Substitutions in a nanobody directed at a putative adenine-specific methylase

The target was a putative adenine-specific methylase: MSVHFSSKTDNWYTPQYIIDDVCEAYGLGWFELDACASKENAKADIFYTKEDNGLTKNWSAYDSVWCNPPYGREIGKWIKKAYEESLKGAWVCMLIPSRTDTKWWHDYVMKGDITFIKGRIKFGGSKNSAPFPSALVVFDKNKMENN

The starting nanobody, numbered sequentially rather than by an antibody scheme, was: QVQLVESGGGLVQAGGSLRLSCAASGRTSSIGAMGWFRQAQGKEREFVATIYWRSGRTYYTNSVKGRFTISRDDATNTVYLQMNSLKPEDTAIYYCAAALRGGFLGYDDESRYVYWGQGTQVTVSS

Predicted complex (target, then binder):
Amino acid sequence: MSVHFSSKTDNWYTPQYIIDDVCEAYGLGWFELDACASKENAKADIFYTKEDNGLTKNWSAYDSVWCNPPYGREIGKWIKKAYEESLKGAWVCMLIPSRTDTKWWHDYVMKGDITFIKGRIKFGGSKNSAPFPSALVVFDKNKMENN
Amino acid sequence: QVQLVESGGGLVQAGGSLRLSCAASGRTSSIGAMGWFRQAQGKEREFVATIYWRSGRTYYTNSVKGRFTISRDDATNTVYLQMNSLKPEDTAIYYCAAALRGGFLGYDDESRYVYWGQGTQVTVSS
Repeated sequence: MSVHFSSKTDNWYTPQYIIDDVCEAYGLGWFELDACASKENAKADIFYTKEDNGLTKNWSAYDSVWCNPPYGREIGKWIKKAYEESLKGAWVCMLIPSRTDTKWWHDYVMKGDITFIKGRIKFGGSKNSAPFPSALVVFDKNKMENN
Repeated sequence: QVQLVESGGGLVQAGGSLRLSCAASGRTSSIGAMGWFRQAQGKEREFVATIYWRSGRTYYTNSVKGRFTISRDDATNTVYLQMNSLKPEDTAIYYCAAALRGGFLGYDDESRYVYWGQGTQVTVSS
């Protein structure tokens, strides 16, 4: 029969309504850049794929940046990157697990505007809801200077 | 406050069409999404469709996709539900509902919707 590692074991594709909710909450029409996407699930017309590697790119050229990073050992690098790009002027929204006990939560996420998502997200590419709680964090330089 | 008034319900034969309307008045600038829920006799109220105000994006429950279309008229703060290819199982009271901006409760989560109309009956006969 077939080997099944088929496509993907950990693609946590953002459901579109999350994008719509953020846009309504913050008065955005759309996101200009999706910093961590695939062609199939990009949430902006401009996006970086795994091959592009958004960690190496300049996000501050864009007014609004979406980032649903990989949820593995490297997630802290993505969160740090988003924070640093926001200090350069990018408006960055990330969708991440609510791992409030981590160093990256306290070093970076706590500086942003955090929204905890009620319930468990049913990510695209999965039959079941995620086995973890999720949060949105917005890094906006103009709001973070008070911390 | 926001007040919602539905209209357009009625009796129709299977395969037919109806168009529901929902006019919003009051403090409508706070609305982030408007949509429709329905409740058949003896059942829980269920999500049907919603439209996000800023993006214009629409979401539907699976059983109505391809048959129902939600739309809006910004000038009149009115939302419409065009229901085509109606089936007897679409028979229900249809409620218009509005969600405020800033809620991250999901488009089909009834608790996100804070203003509700009185409902309009749709009956689909076979």

All structures and outcomes described here were predicted by computation, and none was tested experimentally.

The first mutant, L105N+G106I+S111Q, was strongly disfavored by the calculation. In the parent's CDR3, Leu105 lay against target Lys118, Ser111 grazed the same lysine, and Gly106 just reached target Tyr17 and Asp21. The mutant could not be placed reliably on the target, and the loss could not be assigned to any one substitution.

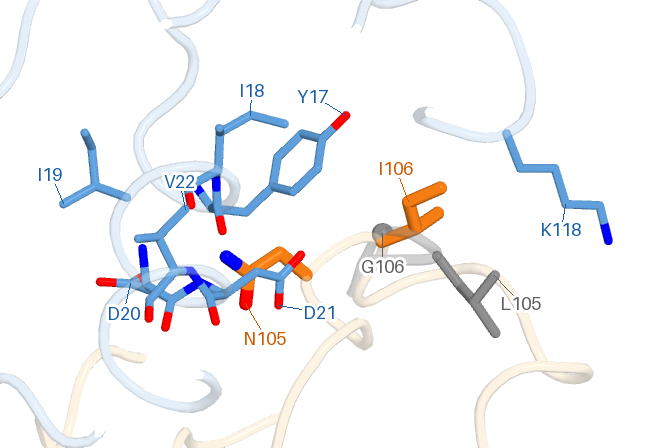
L105N+G106I overlaid on the parent's pose near target Tyr17, Asp21 and Lys118, with old side chains in gray, new ones in orange and target residues in blue. Only one of the repeated predictions is pictured each time, with dashes for its possible hydrogen bonds; a bond that most other predictions lack is treated as absent in the text.

G106Q alone sharply reduced predicted binding. No dependable binding orientation remained. Glycine is small and unusually flexible, so this version of the loop may have lacked the room or geometry for glutamine beside target Tyr17 and Asp21.

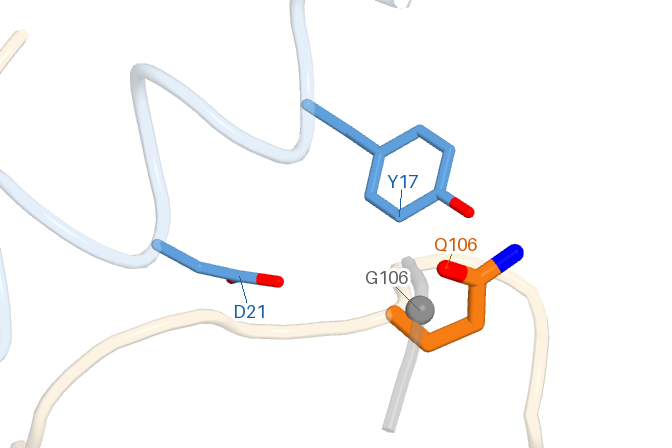
G106Q overlaid on the parent's pose beside target Tyr17 and Asp21.

R57T+R101T+F104S was predicted to be severely damaging. Arg57 in CDR2 had formed a salt bridge with target Asp20, while in CDR3 Arg101 had brushed target Glu24 and Phe104 had nestled among target Asp21, Val22, Ala25, Thr115 and Leu136. Removing two positive charges and an aromatic ring plausibly cost both electrostatic and hydrophobic attraction, and no credible complex emerged.

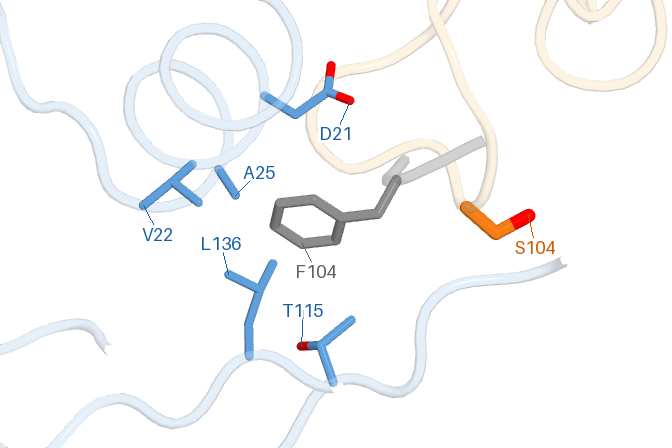
F104S overlaid on the parent's pose among target Asp21, Val22, Ala25, Thr115 and Leu136.

The calculation also heavily disfavored R57Y+Y59L. Both CDR2 residues had rested on target Gln16 and Asp20, with Tyr59 hydrogen bonding to that aspartate and to the backbone of target Tyr17. Tyrosine cannot supply arginine's charge, nor leucine a hydroxyl, which may explain why the mutant's placement was uncertain.

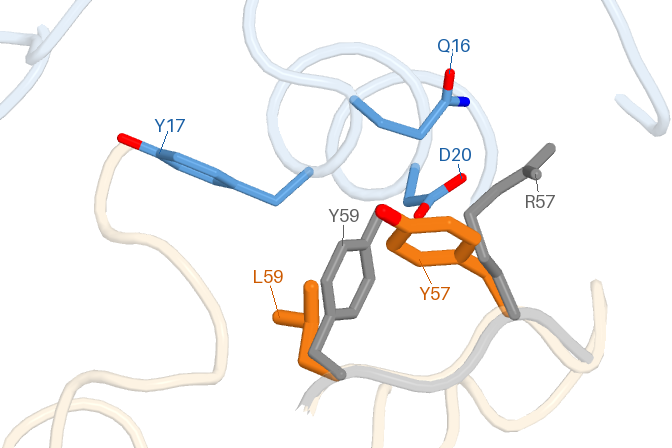
R57Y+Y59L overlaid on the parent's pose near target Gln16, Tyr17 and Asp20.

G103E improved predicted binding, and this mutant became the parent. Gly103 in CDR3 had made no consistent contact, and the glutamate only grazed target Asp21, which hardly explained the gain. The benefit may have been indirect, since new contacts appeared in CDR2: Tyr52 met target Tyr17, Arg54 hydrogen bonded to the backbone of target Glu24, and Ser55 bonded to target Asp20.

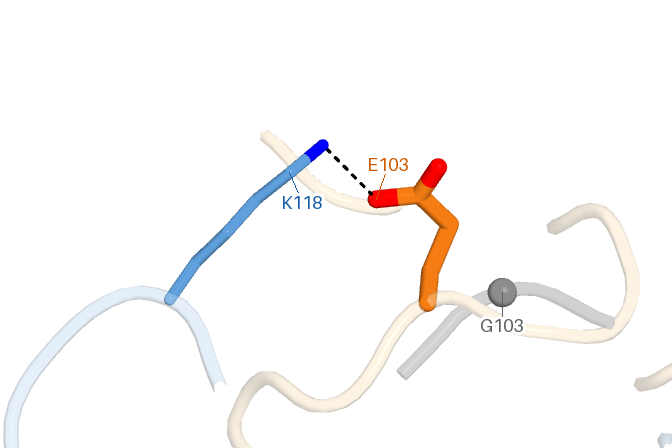
G103E shown with target Lys118.

With Y52V+R54G, predicted binding was greatly reduced. Tyr52 had lain across target Tyr17, Asp20 and Asp21, hydrogen bonding to the last. Arg54 had touched target Glu24 and Gly27 and made backbone-mediated hydrogen bonds with the glutamate. The smaller residues probably stripped away too much of CDR2's contact surface, and no reliable arrangement was found.

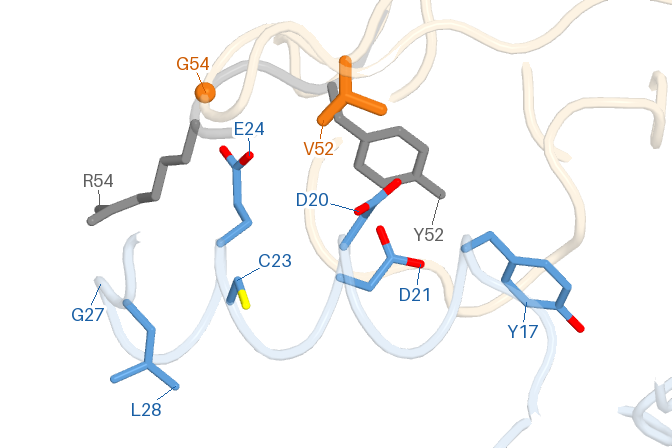
Y52V+R54G shown with target Tyr17, Asp20, Asp21, Glu24 and Gly27.

S55H+G106Y+R112K was predicted to be advantageous, and all three substitutions were carried forward. Tyr106 lay along target Lys118 and hydrogen bonded to its backbone, while the binder's backbone at 105 and 106 bonded to target Asp21. His55 bonded to the backbone of target Gly29, replacing the serine's bond to target Asp20. Elsewhere, Phe104 reached target Ile18 and Asp109 paired with target Lys118. Together these gains apparently outweighed the loss of some CDR2 contacts and of Arg112's salt bridge to target Asp21, which Lys112 did not retain.

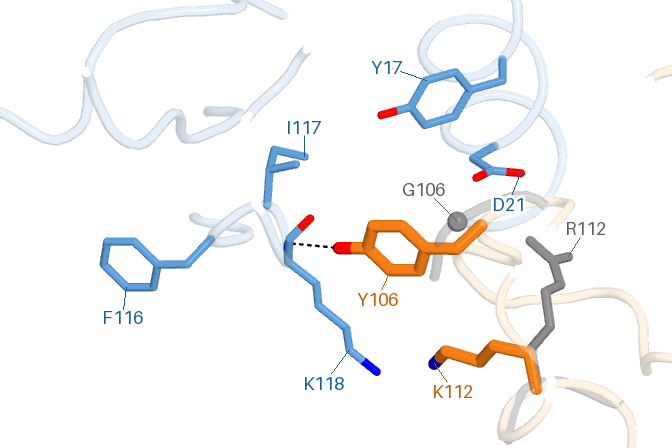
G106Y+R112K near target Tyr17, Asp21 and Lys118, with the old binder overlaid on the new pose.

Y52W alone was strongly disfavored by the calculation. In the new parent, Tyr52 sat against target Asp20, Asp21 and Glu24 and hydrogen bonded to Asp21. Tryptophan gave no trustworthy complex, suggesting that its bulkier ring, with a differently placed hydrogen bond donor, fitted this acidic helix face poorly.

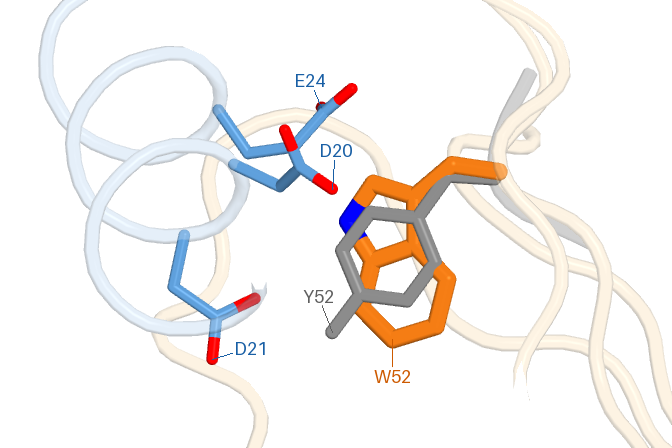
Y52W overlaid on the parent's pose against target Asp20, Asp21 and Glu24.

Y52W+K112R likewise left predicted binding far below the parent's. Lys112 had no persistent contact to lose, and arginine there had earlier paired with target Asp21. Restoring it nevertheless failed to yield a well-defined complex with tryptophan at 52.

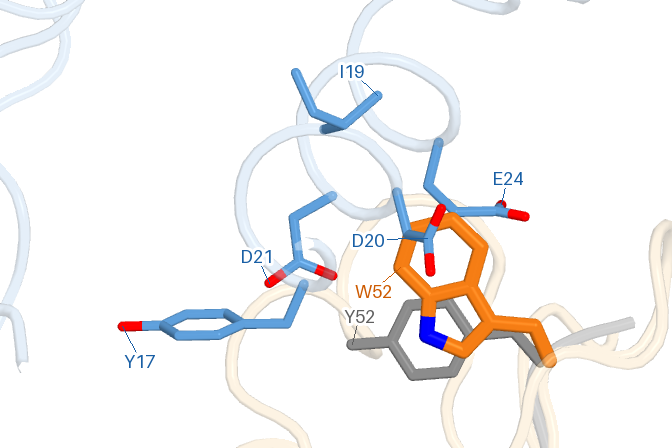
Y52W from Y52W+K112R, overlaid on the parent's pose near target Tyr17, Asp20, Asp21 and Glu24.

Y52W+L105G was predicted to be highly damaging. Leu105 had leaned on target Glu24 and bonded through its backbone to target Asp21, but the mutant had no secure placement. Because Y52W had caused such a loss alone, the result said little about glycine at 105.

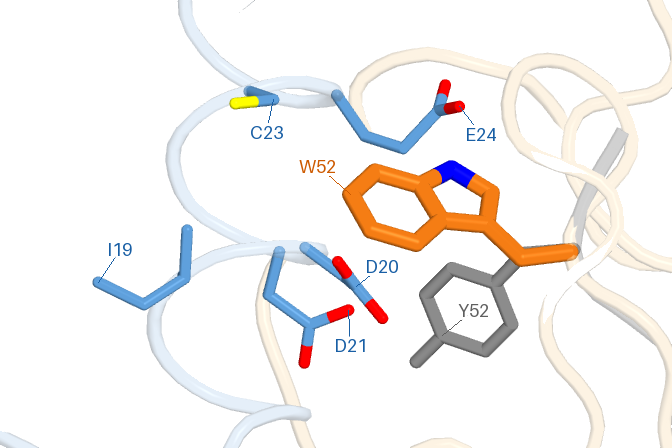
Y52W from Y52W+L105G, overlaid on the parent's pose near target Asp20, Asp21 and Glu24.

F104G drastically reduced predicted binding. The phenyl ring had contacted target Ile18, Asp21, Ile117 and Leu136, and without it the nanobody could not be positioned with confidence. This single substitution pointed to Phe104 as a hydrophobic anchor, although added loop flexibility may also have contributed to the loss.

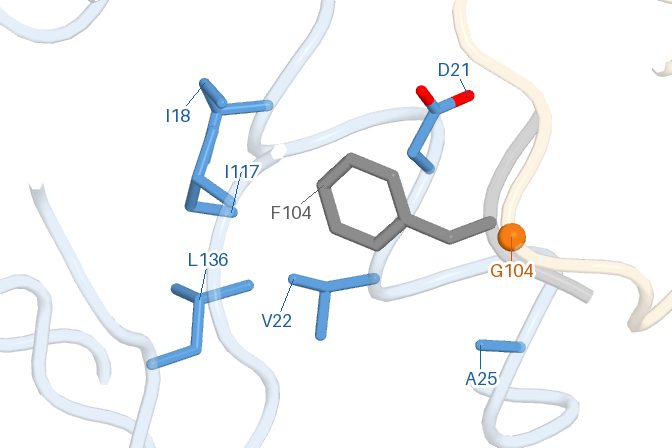
F104G overlaid on the parent's pose among target Ile18, Asp21, Ile117 and Leu136.

The calculation disfavored D109S, though less severely. In CDR3, the salt bridge from Asp109 to target Lys118 gave way to a hydrogen bond from serine. A neutral hydroxyl was presumably a weaker partner for the lysine than a carboxylate, and the aspartate was kept.

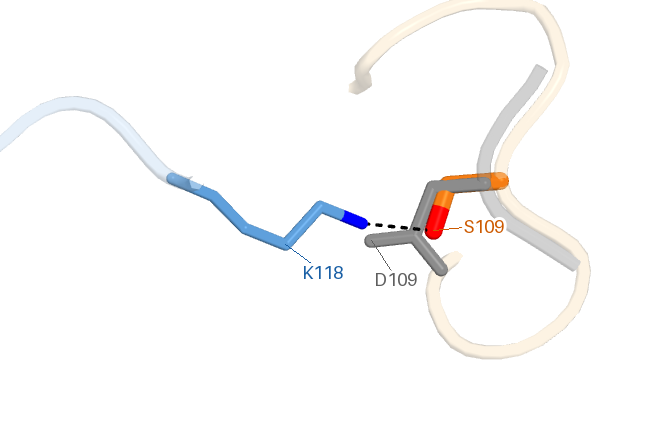
D109S beside target Lys118.

S111E left predicted binding essentially unchanged and was not carried forward. Where Ser111 had only skimmed target Lys118, glutamate formed a salt bridge. The lysine already had a partner in binder Asp109, so a second carboxylate may have added too little to repay the cost of shedding water.

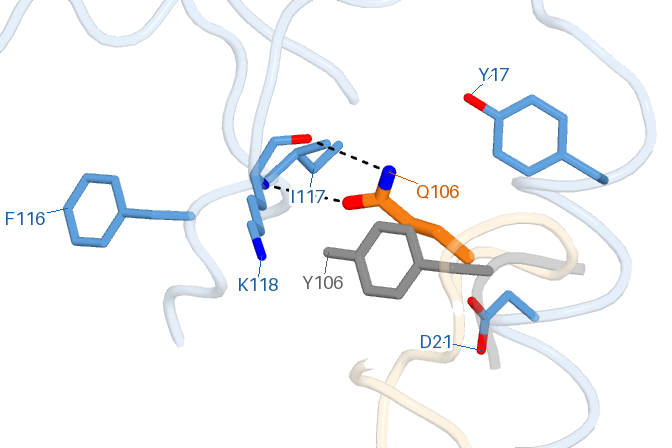
Y106Q shown with target Tyr17, Asp21 and Lys118.



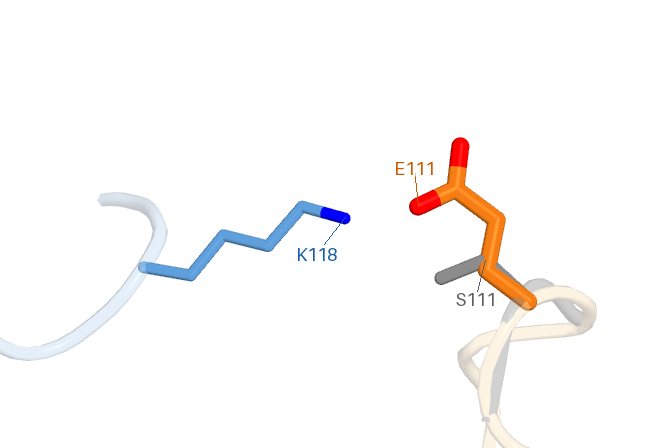
S111E beside target Lys118.

L105G+Y106Q was favored by the calculation and became the parent. Gly105 gave up leucine's contact with target Glu24 but kept the backbone bond to target Asp21. Gln106 settled against target Tyr17, abandoning the tyrosine's links to target Asp21 and Lys118. The nanobody shifted, so that Arg54 gained packing and hydrogen bonds with target Glu24, while Tyr52 lost its hold on target Asp21 and Arg57 left target Gln16. Glutamine at 106 had been damaging in the starting design, and Y52W+Y106Q, tried between D109S and S111E, had greatly reduced predicted binding and given no reliable complex, a loss the tryptophan alone could explain. Here the neighboring glycine may have let the loop accommodate glutamine, although the earlier retained substitutions could also have helped.

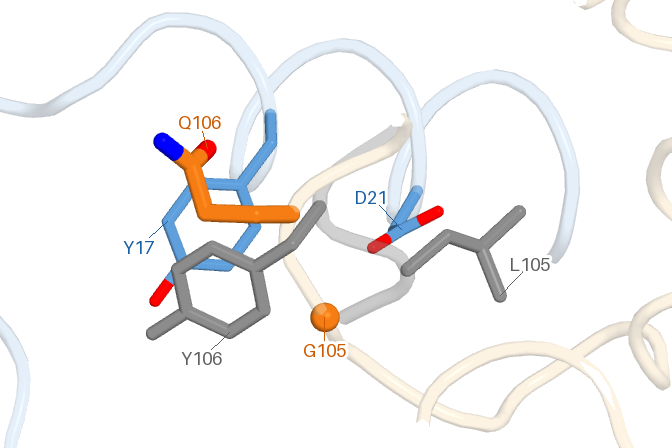
L105G+Y106Q near target Tyr17 and Asp21, with the old binder overlaid on the new pose.

This mutant, S55H+G103E+L105G+G106Q+R112K relative to the start, was the best overall, with much improved predicted binding and a confidently modelled interface: QVQLVESGGGLVQAGGSLRLSCAASGRTSSIGAMGWFRQAQGKEREFVATIYWRHGRTYYTNSVKGRFTISRDDATNTVYLQMNSLKPEDTAIYYCAAALRGEFGQYDDESKYVYWGQGTQVTVSS

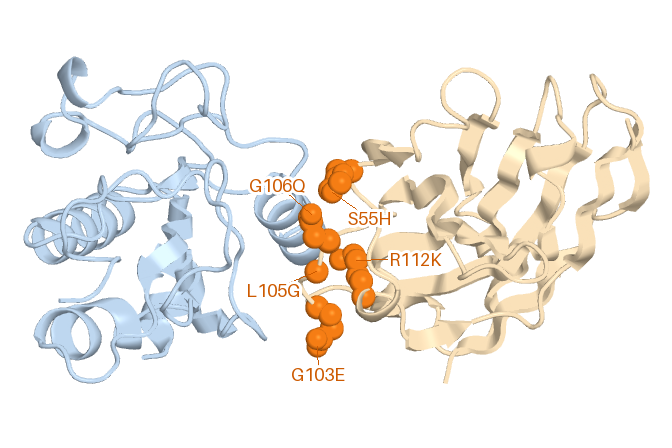
The whole final complex, with the target in pale blue, the binder in pale orange and side chains that differ from the start as orange spheres.

Overall, the predictions favored a binder that combined a hydrophobic anchor with polar recognition of the target's acidic helix. The anchor was Phe104, which ended among target Ile18, Asp21, Val22, Thr115, Ile117 and Leu136. Positive side chains met the helix's carboxylates, with Arg57, Lys112 and Arg101 pairing respectively with target Asp20, Asp21 and Glu24, although none was tested alone. In CDR2, Tyr52 and His55 covered target Asp20 and Glu24, Tyr59 hydrogen bonded to that aspartate, and the backbone of residues 53 to 55 held the glutamate. Aspartate was preferred to serine at binder position 109 while it faced target Lys118, but another acid at 111 brought no gain. Positions 105 and 106 depended on their surroundings and were best treated as a pair, with glycine and glutamine favored in the final setting. The predictions argued against removing the ring at 104, enlarging Tyr52 to tryptophan, or exchanging CDR2's tyrosine and arginine pairs for residues that could not reproduce their charge, packing and hydrogen bonds.